# Designing a Nanobody Against FliW

The target is the flagellar assembly protein FliW from Ignavibacteriota, possibly a single domain of it: MKIQNKQFGEIEFEQNSVIKFDEGLLGFEELKQFLLITEKDGFFFWLTSIDQPEIIFPLFSIKLLNEELKPLESVEPFGIVKLDKEPQNITINLKAPVFIDQDNKIGYQKIVENEEYPVDYPLFTNN

The starting nanobody, numbered sequentially along its chain, is: QVQLQESGGGLVQAGGSLRLSCAASGRTSSIIIMGWFRQAPGKEREFVAAILWSSGNTNYADSVKGRFTISRDNAKNTVYLQMNSLKPEDTAVYYCAALAVTDDVRLELYWGQGTQVTVSS

This is the structural model for those sequences.
């Protein structure tokens, strides 16, 4: 199976690599099938829609921000990143994390009821 | 564009120490993460350690935890890898890497030329 977008060009994949989001993502509830693409850097992941391949969500592992957050079983929490050309303006959505189980090929997004977890947390700022 | 220059590699006996340095130049304000990878002969390049440029948060491969320490000097745009308790299996070419954001808001990974580390028994 193949998809194409400007960021990755042609992507060939097997059905068993498809991650199912039964309820989609907030604001994109109709998109239920994704590929999780990683760069060699091991820090950023790209959640890429199969049905609309130009829709791509940059993800960053929330556990890299806080070492106290350990994955429960095979489920890893990610925040959707808003990129900017200035590193100090890059933010991560901690309010609505994306949870992905790569072993079972399922994902979901939930809103966290914690005031310390904003939608636009600065990802790369000096303290 | 970011340019990376490694230094500090060499030959050392098992149990010894080396300190690698990597100086970044060019558009260094765009760097968000720096780190080290290594490649032994006949093997794929593997992650060693990384540091988030602004926060100083670090991440290590399991094989080097407790022996290697990554650090940075903000004023010099330089990252260091202190390698202690070296083992023959640490023998590899060590590559500095920098992840930067581009003007068109994309992530780009830059590599140094590599520095050889050889650990003899």
């Amino acid at each position: 199976m193949k998809i194409q977008n400007k960021q990755f060009g042609e992507i060939e994949f097997e059905q068993n690599s498809v991650i199912k989001f039964d309820e989609g993502l907030l604001g994109f509830e109709e998109l239920k099938q994704f590929l999780l693409i990683t760069e060699k850097d091991g820090f950023f992941f790209w959640l890429t829609s199969i049905d609309q391949p130009e829709i791509i969500f940059p993800l960053f592992s929330i556990k890299l921000l806080n070492e106290e957050l350990k994955p429960l079983e095979s489920v890893e929490p990610f925040g959707i990143v808003k990129l900017d050309k200035e590193p100090q303006n890059i933010t991560i959505n901690l309010k609505a994390p994306v949870f992905i189980d790569q072993d079972n090929k399922i994902g979901y997004q939930k809103i966290v009821e914690n005031e310390e977890y904003p939608v636009d947390y600065p990802l790369f700022t000096n303290n | 564009q970011v340019q990376l220059q490694e230094s500090g590699g060499g030959l050392v006996q098992a149990g010894g120490s080396l300190r690698l340095s990597c100086a970044a130049s060019g558009r260094t304000s765009s760097i968000i993460i720096m780190g080290w990878f290594r490649q032994a002969p006949g093997k794929e390049r593997e992650f060693v350690a990384a540091i988030l440029w602004s926060s100083g948060n670090t991440n290590y491969a399991d094989s080097v935890k407790g022996r290697f320490t990554i650090s940075r000097d903000n004023a010099k745009n330089t990252v260091y890898l202190q390698m202690n308790s070296l083992k023959p299996e640490d023998t590899a070419v060590y590559y500095c890497a920098a992840l930067a954001v581009t003007d068109d808001v994309r992530l780009e990974l830059y590599w140094g030329q590599g520095t050889q580390v050889t650990v003899s028994s």

Every structure and outcome here is a model's prediction, not an experimental finding.

## The aromatic patch and its surroundings

The first variant combines I33D in CDR1, A50L in CDR2 and L107I in CDR3. Binder I33 rests against target F43, F60 and F124, A50 against F43, and L107 against F44, W46 and L83. Checked in silico, the combination looks like a downgrade, and no reliable pose emerges. Burying aspartate among phenylalanines is probably costly, but no edit can be blamed individually.

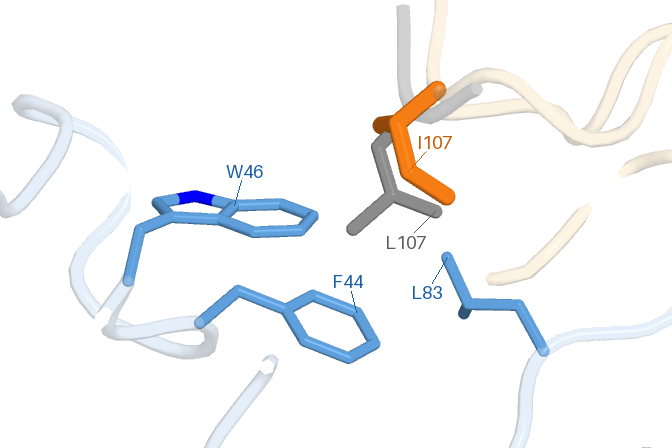
L107I beside target F44, W46 and L83, with the old side chain gray, the new one orange and target residues blue. Throughout, dashed lines are the polar contacts of just the one model drawn; some don't hold up in repeat predictions, and the text doesn't count them.

S30L enlarges a CDR1 serine that only grazes target P87. If the binder takes on this edit, its engagement will likely be impaired. The model cannot place the variant confidently, and so faint an original contact does not explain why.

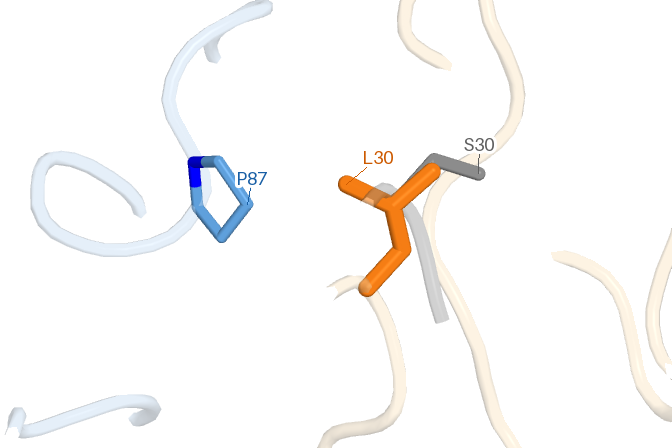
S30L near target P87.

V101E puts a charge in CDR3, where valine lies against target K85 and P87. There is reason to expect weaker binding. The pose becomes uncertain. Although a lysine is nearby, valine's nonpolar packing may be worth more than a possible salt bridge.

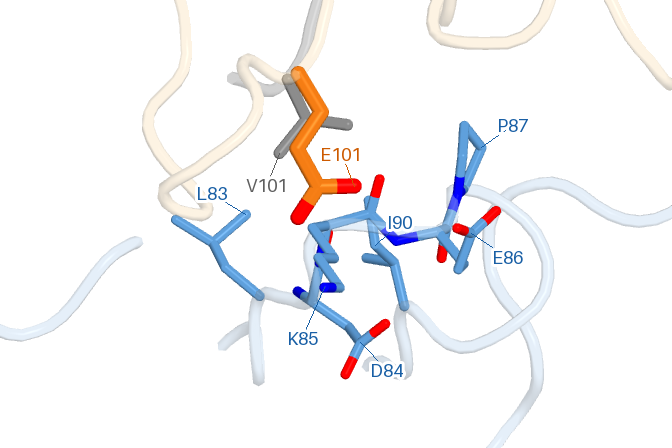
V101E laid onto the earlier design's pose, among target L83, D84, K85, E86, P87 and I90.

N57W replaces a CDR2 asparagine that brushes target L64 and L65. In silico, it looks like a step down, with no dependable pose. Leucines can be good partners for tryptophan, but this site may lack room for its rigid rings.

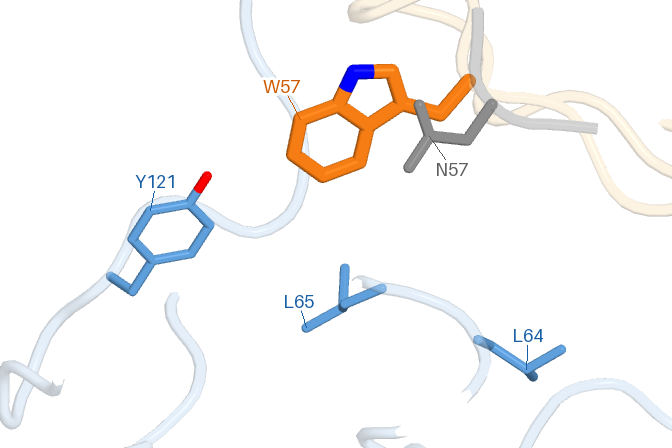
N57W near target L64, L65 and Y121.

L52F, N59Y and L107F introduce aromatic rings together. In CDR2, L52 contacts target F124 and N59 contacts L64, while L107 sits against F44, W46 and L83. With these edits, engagement will likely suffer. No convincing complex forms in the model. Crowding is plausible, though its source cannot be singled out.

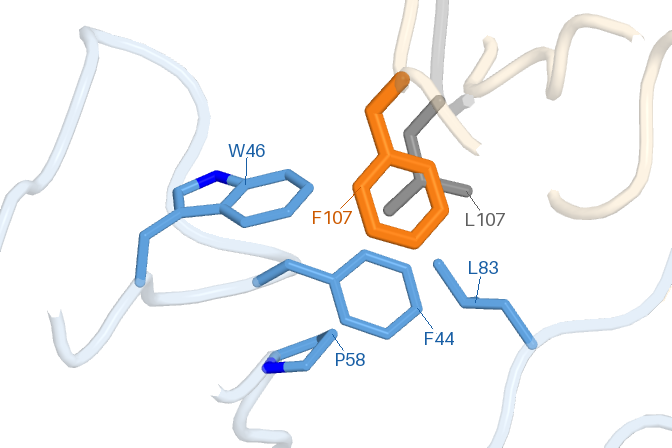
L107F among target F44, W46, P58 and L83.

D103S and L109I both alter CDR3, where D103 skims target K85 and L109 leans on K40 and D41. The pair is expected to weaken binding, and its placement is uncertain. Losing a negative charge near lysine could matter, as could branching closer to the backbone at 109.

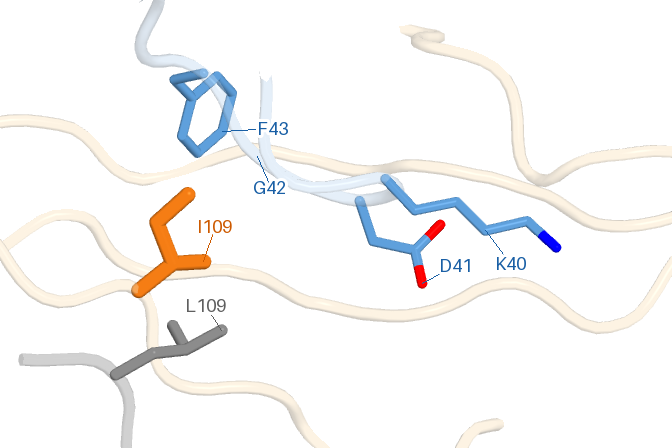
L109I beside target K40, D41, G42 and F43.

L107G removes the binder side chain that meets target F44, W46 and L83. Checked computationally, it looks like a downgrade, again without a trustworthy pose. This isolated edit suggests that leucine fills a hydrophobic site, which glycine would leave empty while loosening the loop. The starting design remains the baseline.

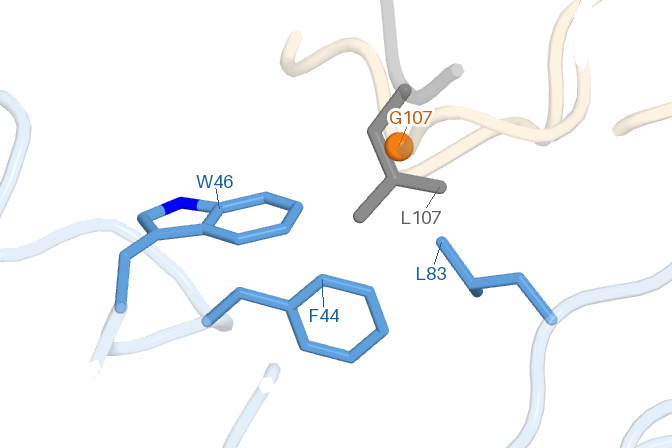
L107G opposite target F44, W46 and L83.

## CDR1 beside target P87

I32L reshapes a binder side chain that contacts target F44, P87 and F124. If the binder adopts it, engagement will likely be enhanced. Leucine retains P87 and F124 and trades F44 for I90. Since the two residues are isomers, the gain probably comes from shape. I32L enters the baseline.

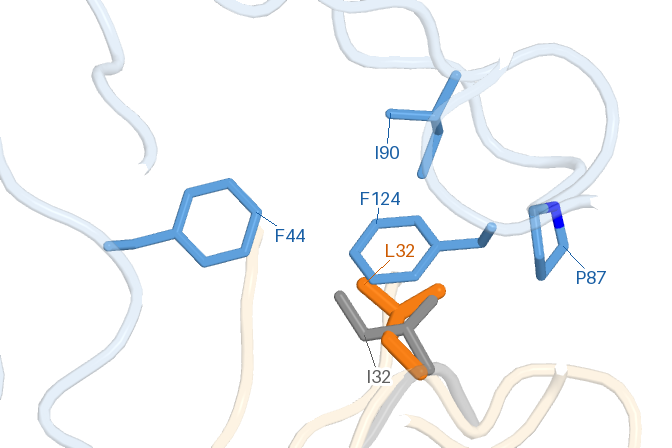
I32L among target F44, P87, I90 and F124.

S30L is now tried alongside L32, with the serine still at the fringe of target P87. There is reason to expect weaker binding than the baseline's. Leucine only grazes K85 and P87, so it apparently adds bulk without finding a seat in this pose. The edit is dropped.

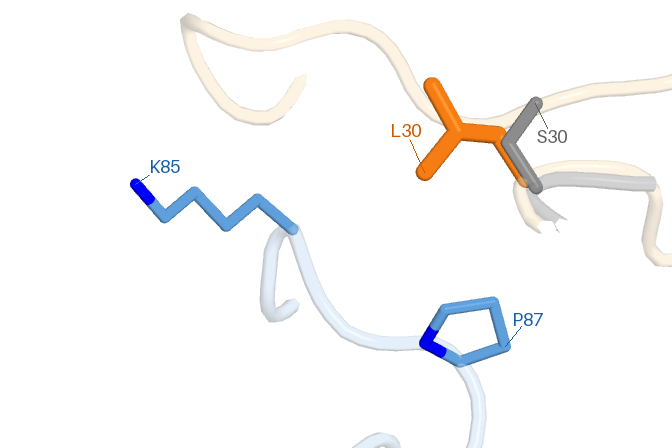
S30L near target K85 and P87.

## The CDR2 tip and the CDR3 loop

S55G trims a CDR2 serine that lightly touches target N126. In silico, it looks like a wash. Glycine makes no lasting contact, while binder N57 gains a hydrogen bond to the backbone of target L64. The serine seems to contribute little, and the baseline stands.

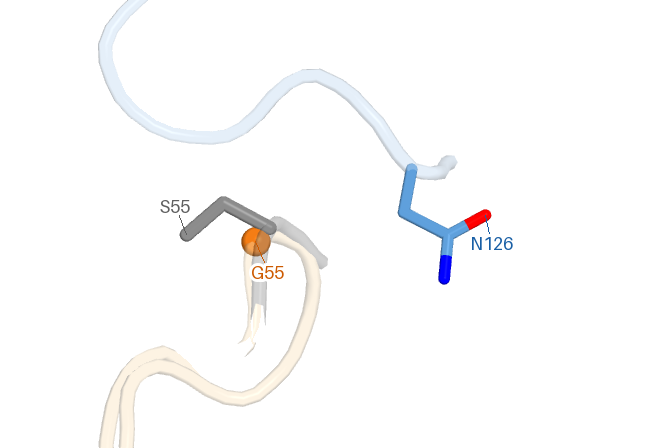
S55G near target N126.

T102S removes a methyl group from a CDR3 residue just within reach of target K85. With this edit, engagement will likely be preserved. Serine keeps the same glancing contact, suggesting that the methyl does little. The baseline keeps threonine.

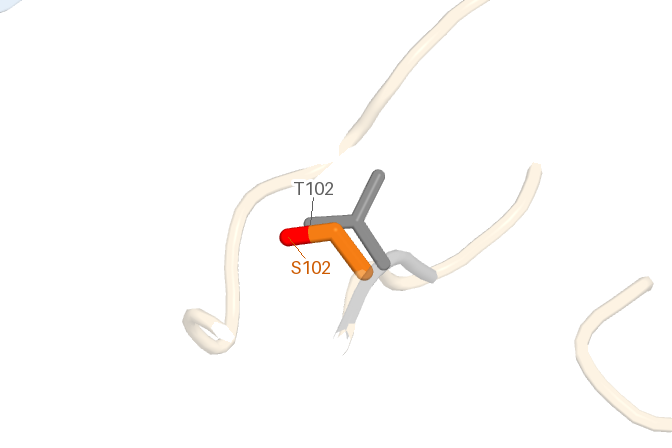
T102S, with no target residue close enough to draw.

V101H puts an imidazole ring where binder valine meets target K85 and P87. Binding is expected to be much weaker, and the model finds no reliable pose. Both histidine and glutamate are larger and more polar than valine, so this site seems to prefer a compact hydrocarbon.

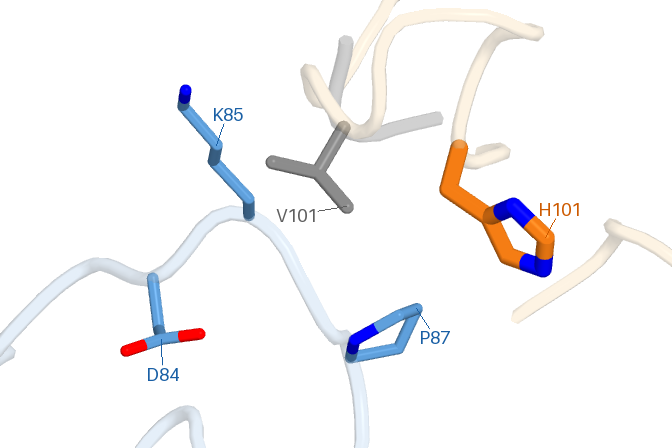
V101H beside target D84, K85 and P87.

S55R lengthens the binder serine at the edge of target N126. Checked in silico, it looks like an upgrade. Arginine lies along target Y121, L123, F124 and T125 and hydrogen-bonds to the backbone of P122, L123 and T125. Its long chain and guanidinium donors probably suit this exposed loop.

Elsewhere, binder S54 loses its packing against target F124, and N57 bonds to the L64 backbone. That bond also appears with S55G, so it is unlikely to explain the gain alone. S55R joins the baseline.

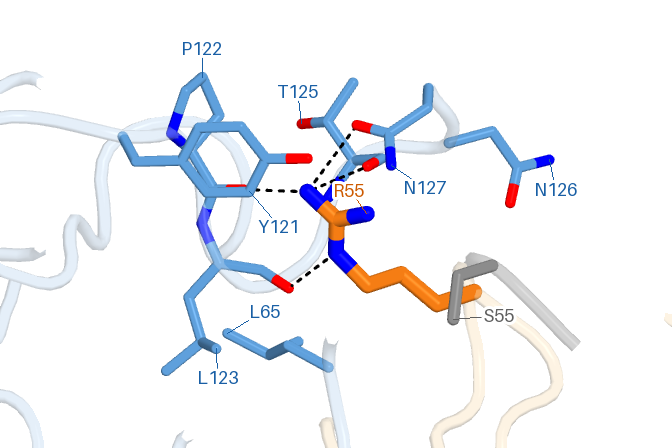
S55R near target L65, Y121, P122, L123, T125, N126 and N127.

A100S and E108Q change CDR3 residues that have no persistent target contact. There is reason to expect binding that is neither stronger nor weaker. The replacements also stay clear of the target, which probably explains the indifference. Neither is kept.

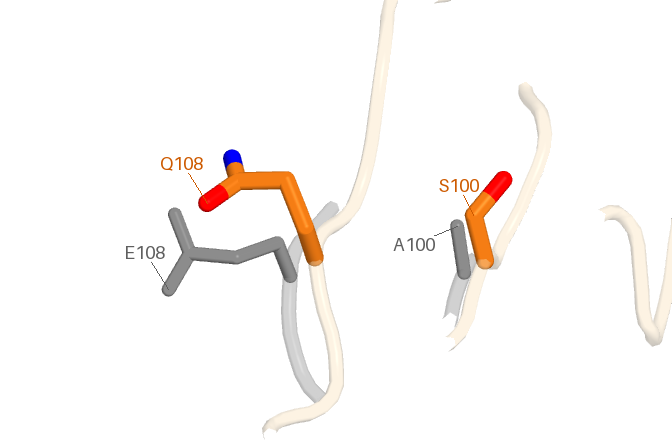
A100S and E108Q, with no target residue close enough to draw.

A50S and R55Y come together in CDR2. A50 contacts target F43, and R55 runs along Y121 to T125, bonding to the backbone. In silico, the pair looks like a large downgrade. S50 still meets F43. Y55 lies against L65 and much of the same loop, but keeps only the backbone bond to P122.

Binder L32 also exchanges target P87 and I90 for F60 and L123, V101 loses K85, and framework F37 gains F43. Lost hydrogen bonds or a hydroxyl beside F43 could each be responsible. The baseline is unchanged.

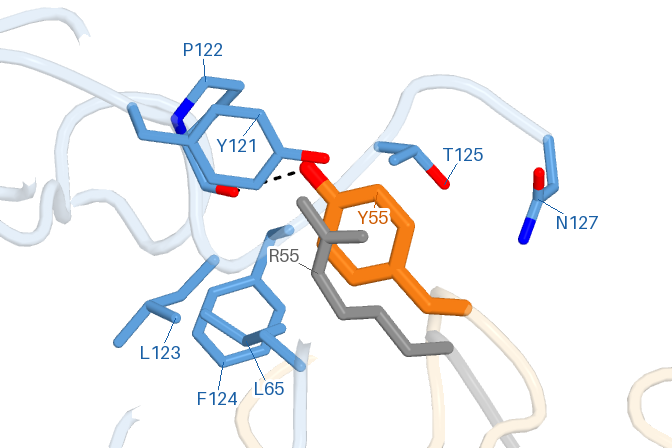
R55Y near target L65, Y121, P122, L123, F124, T125 and N127.

## The loops around target F44 and F60

S30L is paired with L99G in CDR3. S30 grazes target P87, while L99 presses on D41 and F44. If the binder takes on both, engagement will likely be enhanced. The pose shifts, and L30 now settles against K85 and P87, while G99 only skims F43 and F44.

Binder L32 trades target P87 for F44, and framework F37 and E44 reach target F43 and K40, respectively. R55 loses its hold on L123. Because S30L alone is unfavorable in both earlier settings, removing the side chain at 99 may permit a pose that accommodates it. L99G is never tested alone, so the credit belongs to the pair, and both enter the baseline.

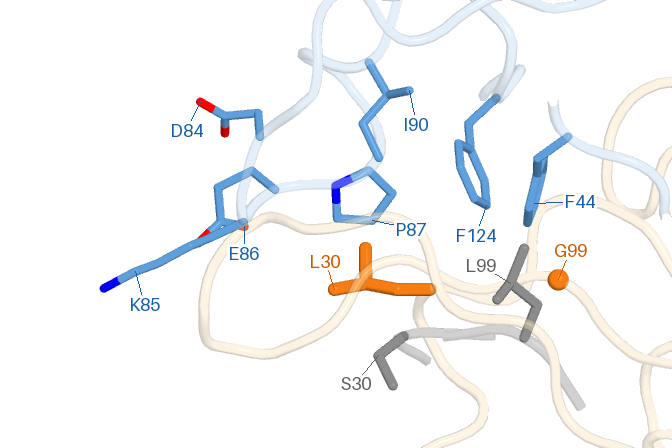
S30L and L99G with target F44, K85, P87, I90 and F124.

R27I in CDR1 accompanies L52I and S54Q in CDR2. R27 has no stable target contact, and L52 now rests on target F60 and L65. S54 lies against F124 and hydrogen-bonds to T125, including its backbone. There is reason to expect stronger binding.

I27 remains uninvolved, I52 adds target L64, and Q54 preserves serine's interactions. Binder F47, N57 and V101 gain target L64, N66 and L83, respectively, while L32 loses I90 and F124, and I33 loses F44. A closer fit around L64 may help, but the edits are not separated. All three are carried forward.

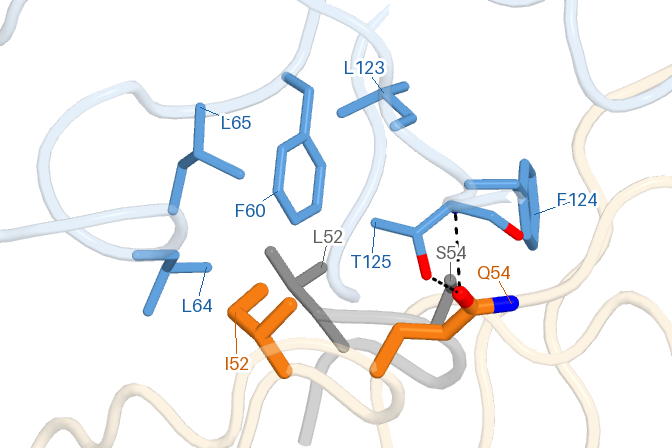
S54Q and L52I beside target F60, L64, L65, L123, F124 and T125.

## What FliW wants from a binder

The best design carries R27I, S30L, I32L, L52I, S54Q, S55R and L99G. Its modelled interface is confident, and it is predicted to bind far better than the start: QVQLQESGGGLVQAGGSLRLSCAASGITSLILIMGWFRQAPGKEREFVAAIIWQRGNTNYADSVKGRFTISRDNAKNTVYLQMNSLKPEDTAVYYCAAGAVTDDVRLELYWGQGTQVTVSS

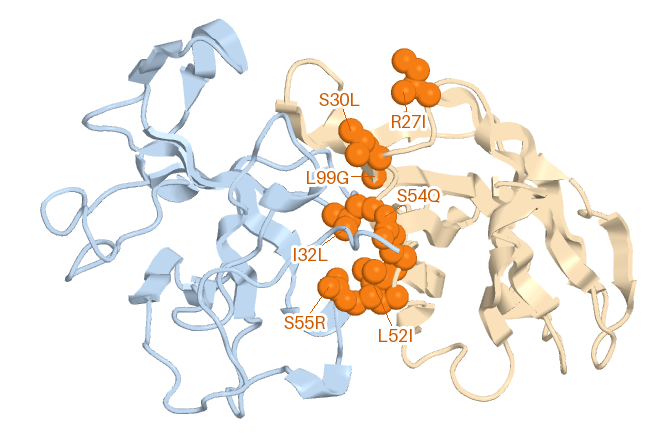
The final complex, with the target pale blue, the binder pale orange and side chains that differ from the start as orange spheres.

The predictions favor a hydrophobic center built from modest side chains. Binder L32, I33, A50 and I52 together cover target F43, F44, F60, L64 and L65, supported by framework F37 and F47. In CDR3, L107 meets target F44 and L83, V101 meets L83, I90 and F124, and L109 meets E39, G42 and F43. Leucine at 30, against P87 and F124, is favored only in company with glycine at 99.

At the rim, the predictions favor hydrogen bonding. Binder R55, the clearest single polar gain, ends up bonded to target Y121 and the P122 backbone. Q54 bonds to T125, and N59 to the K63 backbone. The conservative edits at binder 100, 102 and 108 make little difference.

The predictions argue against larger polar residues at binder 101, tryptophan at 57 and stripping the side chain from 107. Less certainly, because the edits come in groups, they discourage aspartate at 33, replacing A50, and aromatic rings at 52, 55, 59 or 107.